Side-chain recognition between a minibinder and Peptidase M15A

The surface of Peptidase M15A covered by this 77-residue minibinder is made of strands, short stretches of helix and the loops between them. It presents a mixture of hydrophobic side chains, charged groups and exposed backbone. The binder meets it mainly with its third and fourth helices and its C-terminal loop.

Target sequence: MPESPPPDIQLAPHFRLSELVISPSGERAGLRNEPQATQVRNLRRTAQWLETLRGALGCPITVLSGYRSPAVNKLVGGSNQSAHLRGLAADFIAPAFGSPRAVCERVLSLGLSFDKLMFDQLIYEGSWVHVGLAEVGAPMRNQVLTAVFAKGVPTQYRAGLV

Starting binder sequence: DLETMKKIIKDAKERFGISDDLYNKAISAAEKKADKPPVDMLLAVLKVISEDDGPDTKNIFKFLHERSLENFLPFLQ

In silico complex, binder last:
Amino acid sequence: MPESPPPDIQLAPHFRLSELVISPSGERAGLRNEPQATQVRNLRRTAQWLETLRGALGCPITVLSGYRSPAVNKLVGGSNQSAHLRGLAADFIAPAFGSPRAVCERVLSLGLSFDKLMFDQLIYEGSWVHVGLAEVGAPMRNQVLTAVFAKGVPTQYRAGLV
Amino acid sequence: DLETMKKIIKDAKERFGISDDLYNKAISAAEKKADKPPVDMLLAVLKVISEDDGPDTKNIFKFLHERSLENFLPFLQ
Repeated sequence: MPESPPPDIQLAPHFRLSELVISPSGERAGLRNEPQATQVRNLRRTAQWLETLRGALGCPITVLSGYRSPAVNKLVGGSNQSAHLRGLAADFIAPAFGSPRAVCERVLSLGLSFDKLMFDQLIYEGSWVHVGLAEVGAPMRNQVLTAVFAKGVPTQYRAGLV
Repeated sequence: DLETMKKIIKDAKERFGISDDLYNKAISAAEKKADKPPVDMLLAVLKVISEDDGPDTKNIFKFLHERSLENFLPFLQ
């Protein structure tokens, strides 16, 4: 018997909970991807971060991945330390603005030059941008990484936007 | 590799009812990146899909992203 979907919550003016939670791979594999109250509170912070960026970009942001349950995270090869597990990360693109690299450059401009868009982790992943936030009360690392992909080798990360 | 990406795109077509025209454009974009890293191939496909205004576009993006993670692009912590 299918479970009734929970009401969709508006986390920010342009971001609903469903946009940060729906996982087609999870649905395909029959895995639940339902955040708890703590993760929902974290997703509000992540959505507000995305909302601020959206305003600065002047165009929509498409969230590719937000909250991941442990089962979904394992399915997609995510780290067991991933901020996605806590609702503190999002993978996203903004095609109307430009490439994921251009988005990263804009985030860096806002975060480093204007203290407007602070982050714990910003990763240029080639085809998308990953942002991670620190827990409430924890210091943000302002870590900037670039994913480096090689066939047959686990993904490596270089410091900076390279 | 190209053949795996083509399978993922075909699976997306079947799941979301992607038009033959959009499917062919996505396949062509992937083929043009056959000699490039999988992330470049994925980016080319996502760009083609982003030009469509269908009702399932966001879910197609999520599907392609997650299937590529499963097959090509493991996260490092």

All structures and changes in binding described here are predictions, not measurements. Each variant makes one substitution in the parent sequence, meaning the best binder design up to that point.

The first variant changes E to K at position 70, in the binder's fourth helix. The glutamate forms a salt bridge with target R28, hydrogen bonds to S25 and rests against L75. Carrying the lysine, the modelled complex appears less stable, and the parent sequence stands. The variant cannot be placed reliably on the target, but a positive charge facing R28 plausibly turns attraction into repulsion.

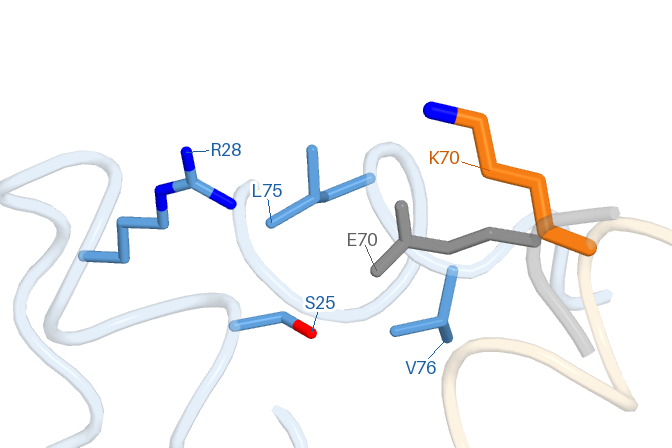
E to K at binder position 70, with the old side chain in gray, the new in orange, and target S25, R28, L75 and V76 in blue. Dashes in these pictures mark polar contacts in a single prediction; the text follows the consensus of the predictions, so the two can differ.

In the third helix, L to F at position 42 replaces a leucine lying against target S127 and W128. After this substitution the binder is predicted to bind more loosely, so leucine stays. No dependable structure emerges, though the rigid ring may be too bulky for the space.

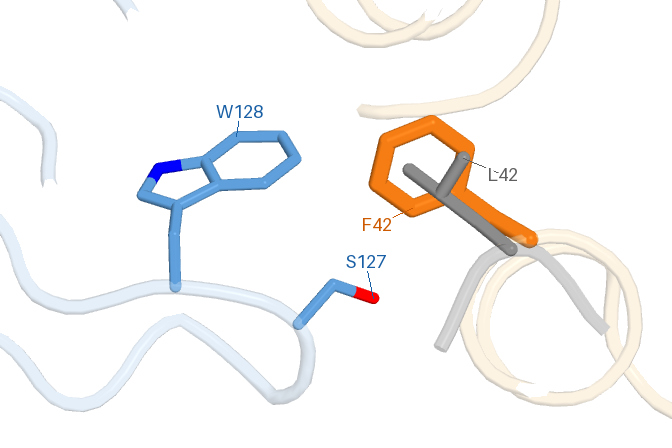
L to F at binder position 42, beside target S127 and W128.

In the terminal loop, L to H at position 76 alters a residue that touches target T155. The substitution boosts predicted affinity and enters the parent sequence. The histidine lies along target V76, G77 and G78 and hydrogen bonds to the backbone of V76 and G78, while its own backbone pairs with that of S79. Glycines leave a main chain accessible, which probably suits a polar ring better than a hydrocarbon. Elsewhere, binder P74 gains a backbone pairing with target T155, and binder K58 loses its salt bridge to target E19.

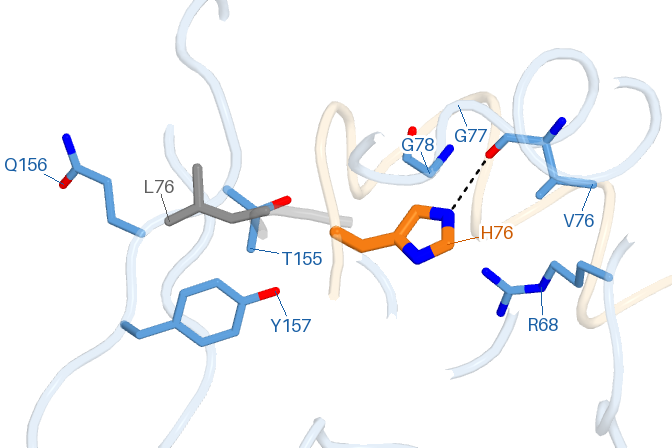
L to H at binder position 76, with target V76, G77, G78 and T155.

The substitution of K to M at position 62, in the fourth helix, removes a lysine that hydrogen bonds to the backbone of target E19 and V63 and contacts I22, P24 and L64. By the model's reckoning, this variant is a far weaker binder than the parent sequence, and it is set aside. Its placement is uncertain. Methionine keeps a long, flexible chain but has no charged, hydrogen-donating tip, which suggests that the tip matters.

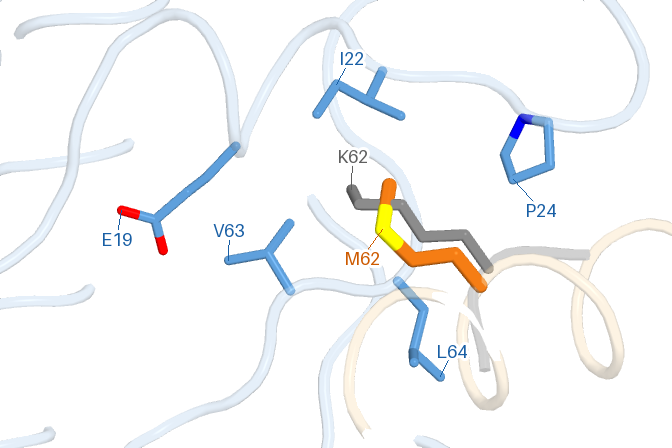
K to M at binder position 62, with target E19, I22, P24, V63 and L64.

One turn along the helix, H to F at position 65 replaces a histidine that sits against target L64, D91 and W128 and hydrogen bonds to D91. With phenylalanine, the computed complex appears much less stable, and histidine is retained. The geometry is unresolved, but a nonpolar ring would presumably leave the target's carboxylate covered and without its partner.

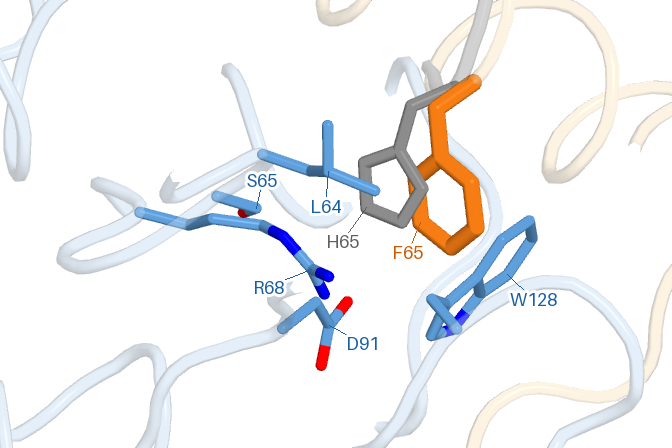
H to F at binder position 65, laid onto the parent's pose beside target L64, D91 and W128.

Back in the third helix, L to A at position 43 shortens a residue that contacts target S127 and bonds to it through the binder's backbone. The binder is now expected to bind more tightly, and alanine is carried forward. The backbone hydrogen bond survives, while the packing against S127 disappears, as does that between binder L69 and target V76. These contacts do not explain the gain.

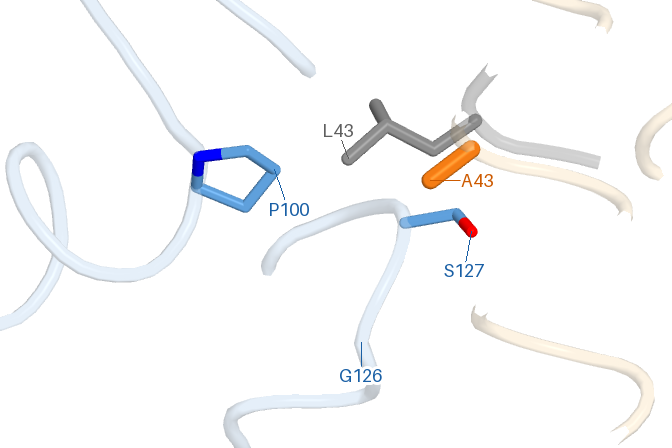
L to A at binder position 43, near target P100, G126 and S127.

The next variant has E to S at position 66, in the fourth helix. The glutamate hydrogen bonds to target S23 and S25 and also touches V76. The substitution leaves predicted affinity about the same, and the parent sequence keeps glutamate. Serine gives up target S23 and V76, but meets P24 and still bonds to both the side chain and backbone of S25. Binder E70 also gains contacts with target S25 and L75, which may offset the shorter reach.

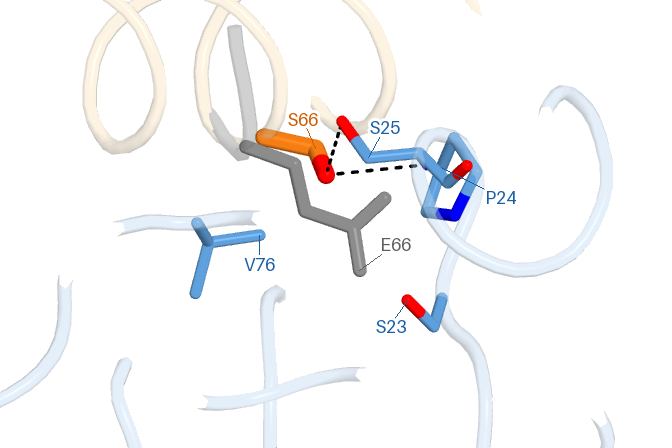
E to S at binder position 66, with target S23, P24, S25 and V76.

In the terminal loop, L to F at position 73 replaces a leucine that contacts target W128 and T155, with a backbone hydrogen bond to the latter. The model rates this variant a stronger binder, and it becomes the parent sequence. Phenylalanine leaves T155 and lies against target W128 and F149, so the benefit probably comes from clustering aromatic rings. Neighbouring contacts shift too, with binder V39 taking over from P38 and F72 against target F149.

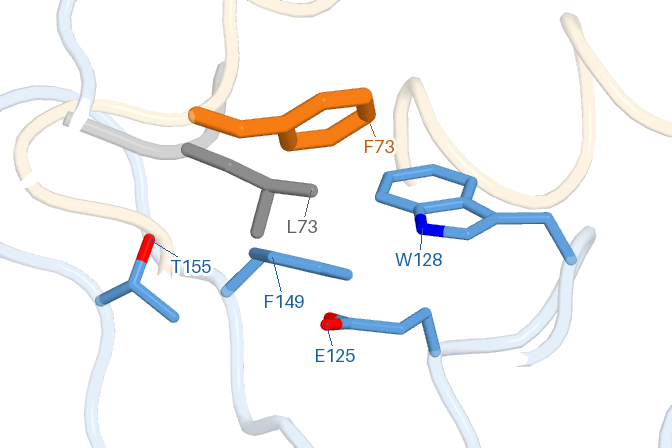
L to F at binder position 73, with target W128, F149 and T155.

With H to M at position 65, a flexible chain replaces the ring that bonds to target D91 beside L64 and W128. The modelled complex appears far less stable than that of the parent sequence, which keeps its histidine. No trustworthy pose is available. Methionine and phenylalanine differ in shape yet both fare badly, pointing to the lost hydrogen bond as a likely common cause.

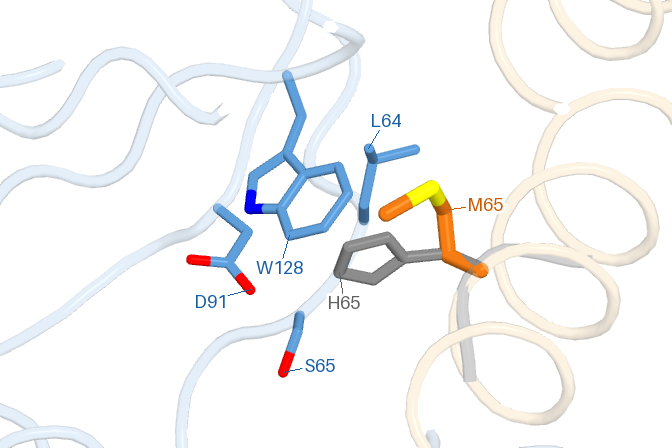
H to M at binder position 65, overlaid on the parent's pose with target L64, D91 and W128.

In the fourth helix, F to L at position 61 removes a ring resting on target T62, L64 and I93. After this substitution the binder is predicted to bind tighter, and leucine joins the parent sequence. It only grazes T62 and L64, so its own contacts do not account for the result. The smaller residue may let the helix settle differently: binder K62 moves a hydrogen bond from the backbone of target V63 to that of I22, and binder R15 comes against target R28.

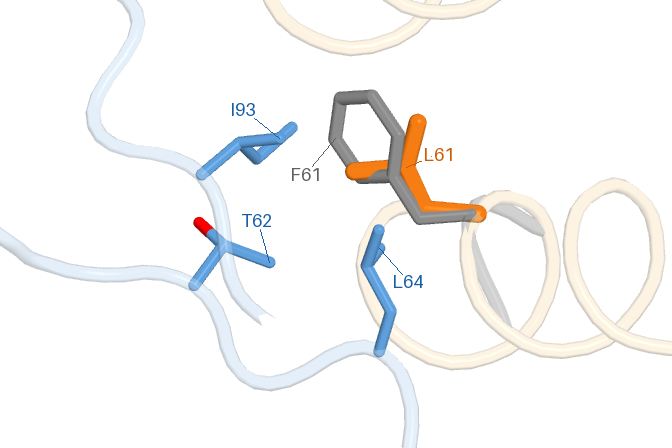
F to L at binder position 61, beside target T62, L64 and I93.

The substitution of H to Y at position 76 enlarges the ring that lies on target G77 and G78 and bonds to the backbone of V76 and G78. It compromises computed affinity, and histidine remains. Tyrosine still covers the glycines and adds a hydrogen bond to target R68, but the bonds to V76 and G78 vanish, and binder E70 loses its hold on target V76. The new bond seems a poor exchange for those to the target's main chain.

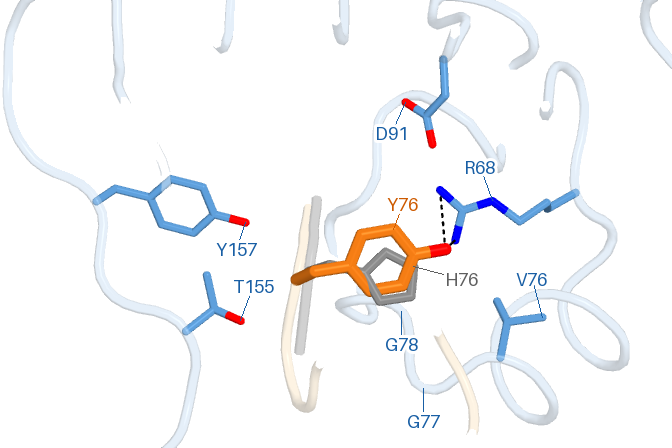
H to Y at binder position 76, with target R68, V76, G77 and G78.

In the fourth helix, N to Y at position 59 replaces an asparagine that just brushes target I22 and P24. By the model's reckoning, the variant is about as good a binder as the parent sequence, and it is not adopted. Tyrosine makes fuller contact with both residues and hydrogen bonds to target E27. Binder R15, however, now brings its charge close to that of target R28, which might cancel any benefit.

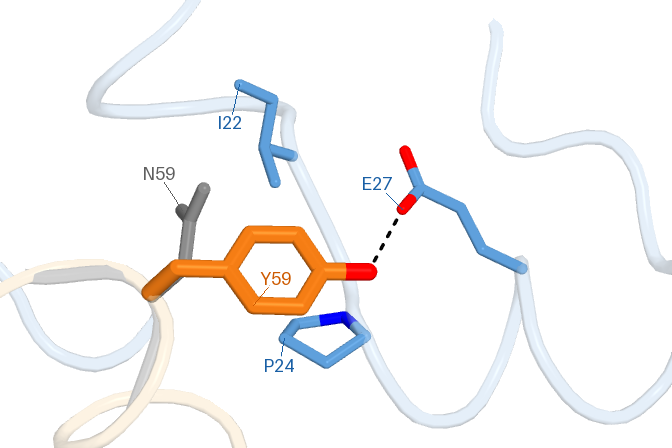
N to Y at binder position 59, with target I22, P24 and E27.

Another variant has K to Y at position 62, where the lysine now bonds to the backbone of target E19 and I22 and lies across P24 and L64. Carrying tyrosine, the predicted complex appears less stable, so lysine stays. The ring spreads over target I22, P24, V63, L64 and S65, with hydrogen bonds to the backbone of I22 and G66. Broader contact and neutral hydrogen bonds apparently cannot replace the positive charge.

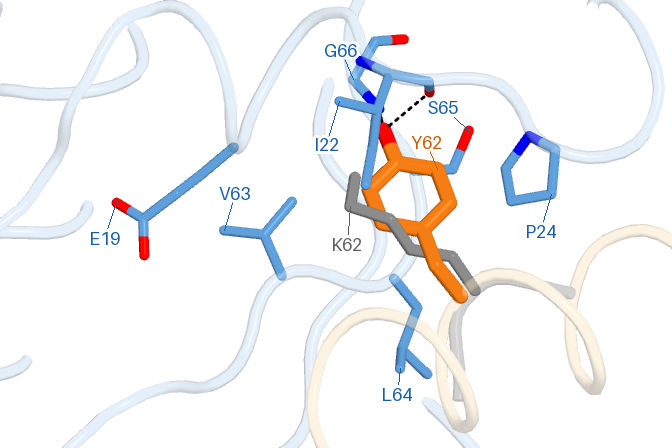
K to Y at binder position 62, with target E19, I22, P24, L64 and G66.

The substitution of K to R at position 62 exchanges the same lysine, with its bonds to target E19 and I22, for a longer cation. The binder is expected to bind much as before, and the parent sequence is unchanged. Arginine forms a salt bridge with target E19, bonds to the backbone of V63 and contacts I22, P24 and L64. This tolerance suggests that a charged hydrogen-bond donor matters more than its exact partners.

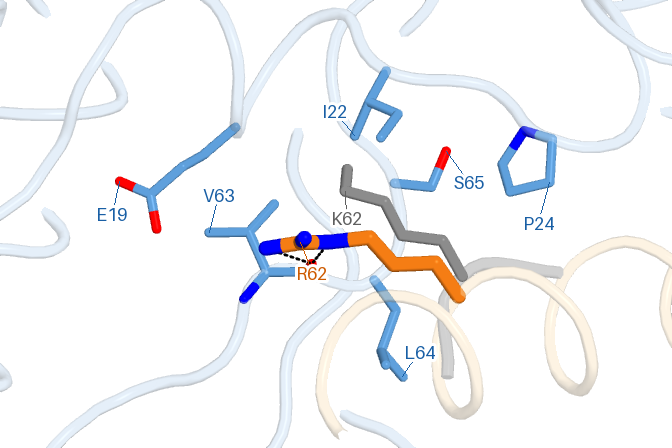
K to R at binder position 62, with target E19, I22, P24, V63 and L64.

With K to F at position 62, a nonpolar ring takes the lysine's place over target P24 and L64. The substitution lowers predicted affinity and is not kept. Phenylalanine covers the same target residues as tyrosine but makes no hydrogen bonds, again consistent with a preference for a cation among the target's backbone carbonyls.

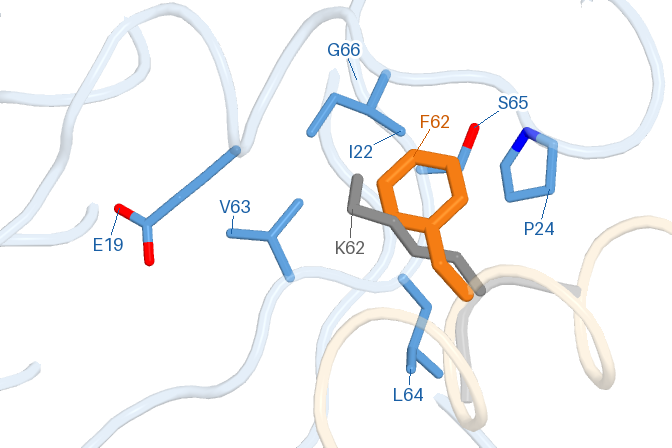
K to F at binder position 62, with target I22, P24, V63, L64 and S65.

In the terminal loop, F to V at position 73 trims the residue lying against target W128 and F149. The model judges this variant a weaker binder than the parent sequence, and phenylalanine stays. Valine touches target F149 and T155 but not W128, probably because it is too short to span both aromatic side chains.

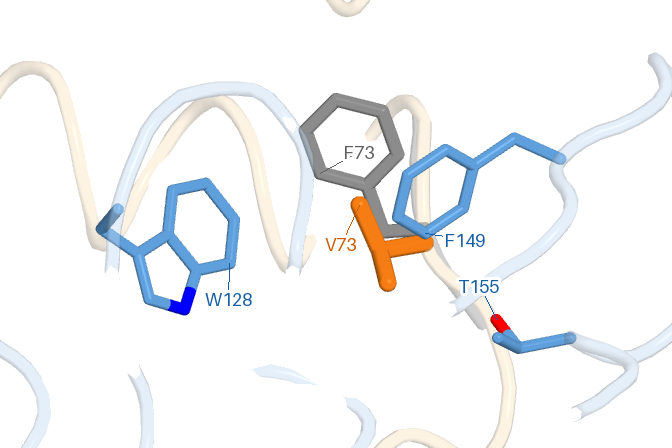
F to V at binder position 73, with target W128, F149 and T155.

The best design overall combines L to A at position 43, F to L at position 61, L to F at position 73 and L to H at position 76. It is predicted to bind far better than the starting sequence, and its interface is modelled with confidence.

Final binder sequence: DLETMKKIIKDAKERFGISDDLYNKAISAAEKKADKPPVDMLAAVLKVISEDDGPDTKNILKFLHERSLENFFPFHQ

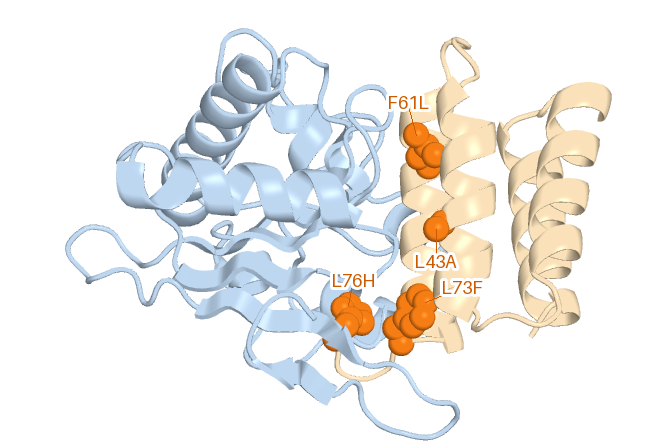
The final complex, with the target in pale blue, the binder in pale orange and the side chains that differ from the start as orange spheres.

Against this target, the predictions favor a fourth helix anchored by polar side chains. Binder position 65 calls for histidine facing target D91, and position 62 for lysine or arginine near target E19 and the neighbouring backbone. Position 70 does better with glutamate than lysine, probably because target R28 is close. In the binder's terminal loop, the predictions favor phenylalanine at 73, spanning target W128 and F149, and histidine at 76, bonding to the backbone of target V76 and G78.

Elsewhere on the binder, the smaller side chain tested is preferred at three positions: leucine at 42, alanine at 43 and leucine at 61. Serine at 66 and tyrosine at 59 are tolerated without predicted gain. The substitutions to avoid are those that put a nonpolar residue at 65, remove the charge at 62, reverse it at 70, shrink 73 or place a bulky ring at 42 or 76.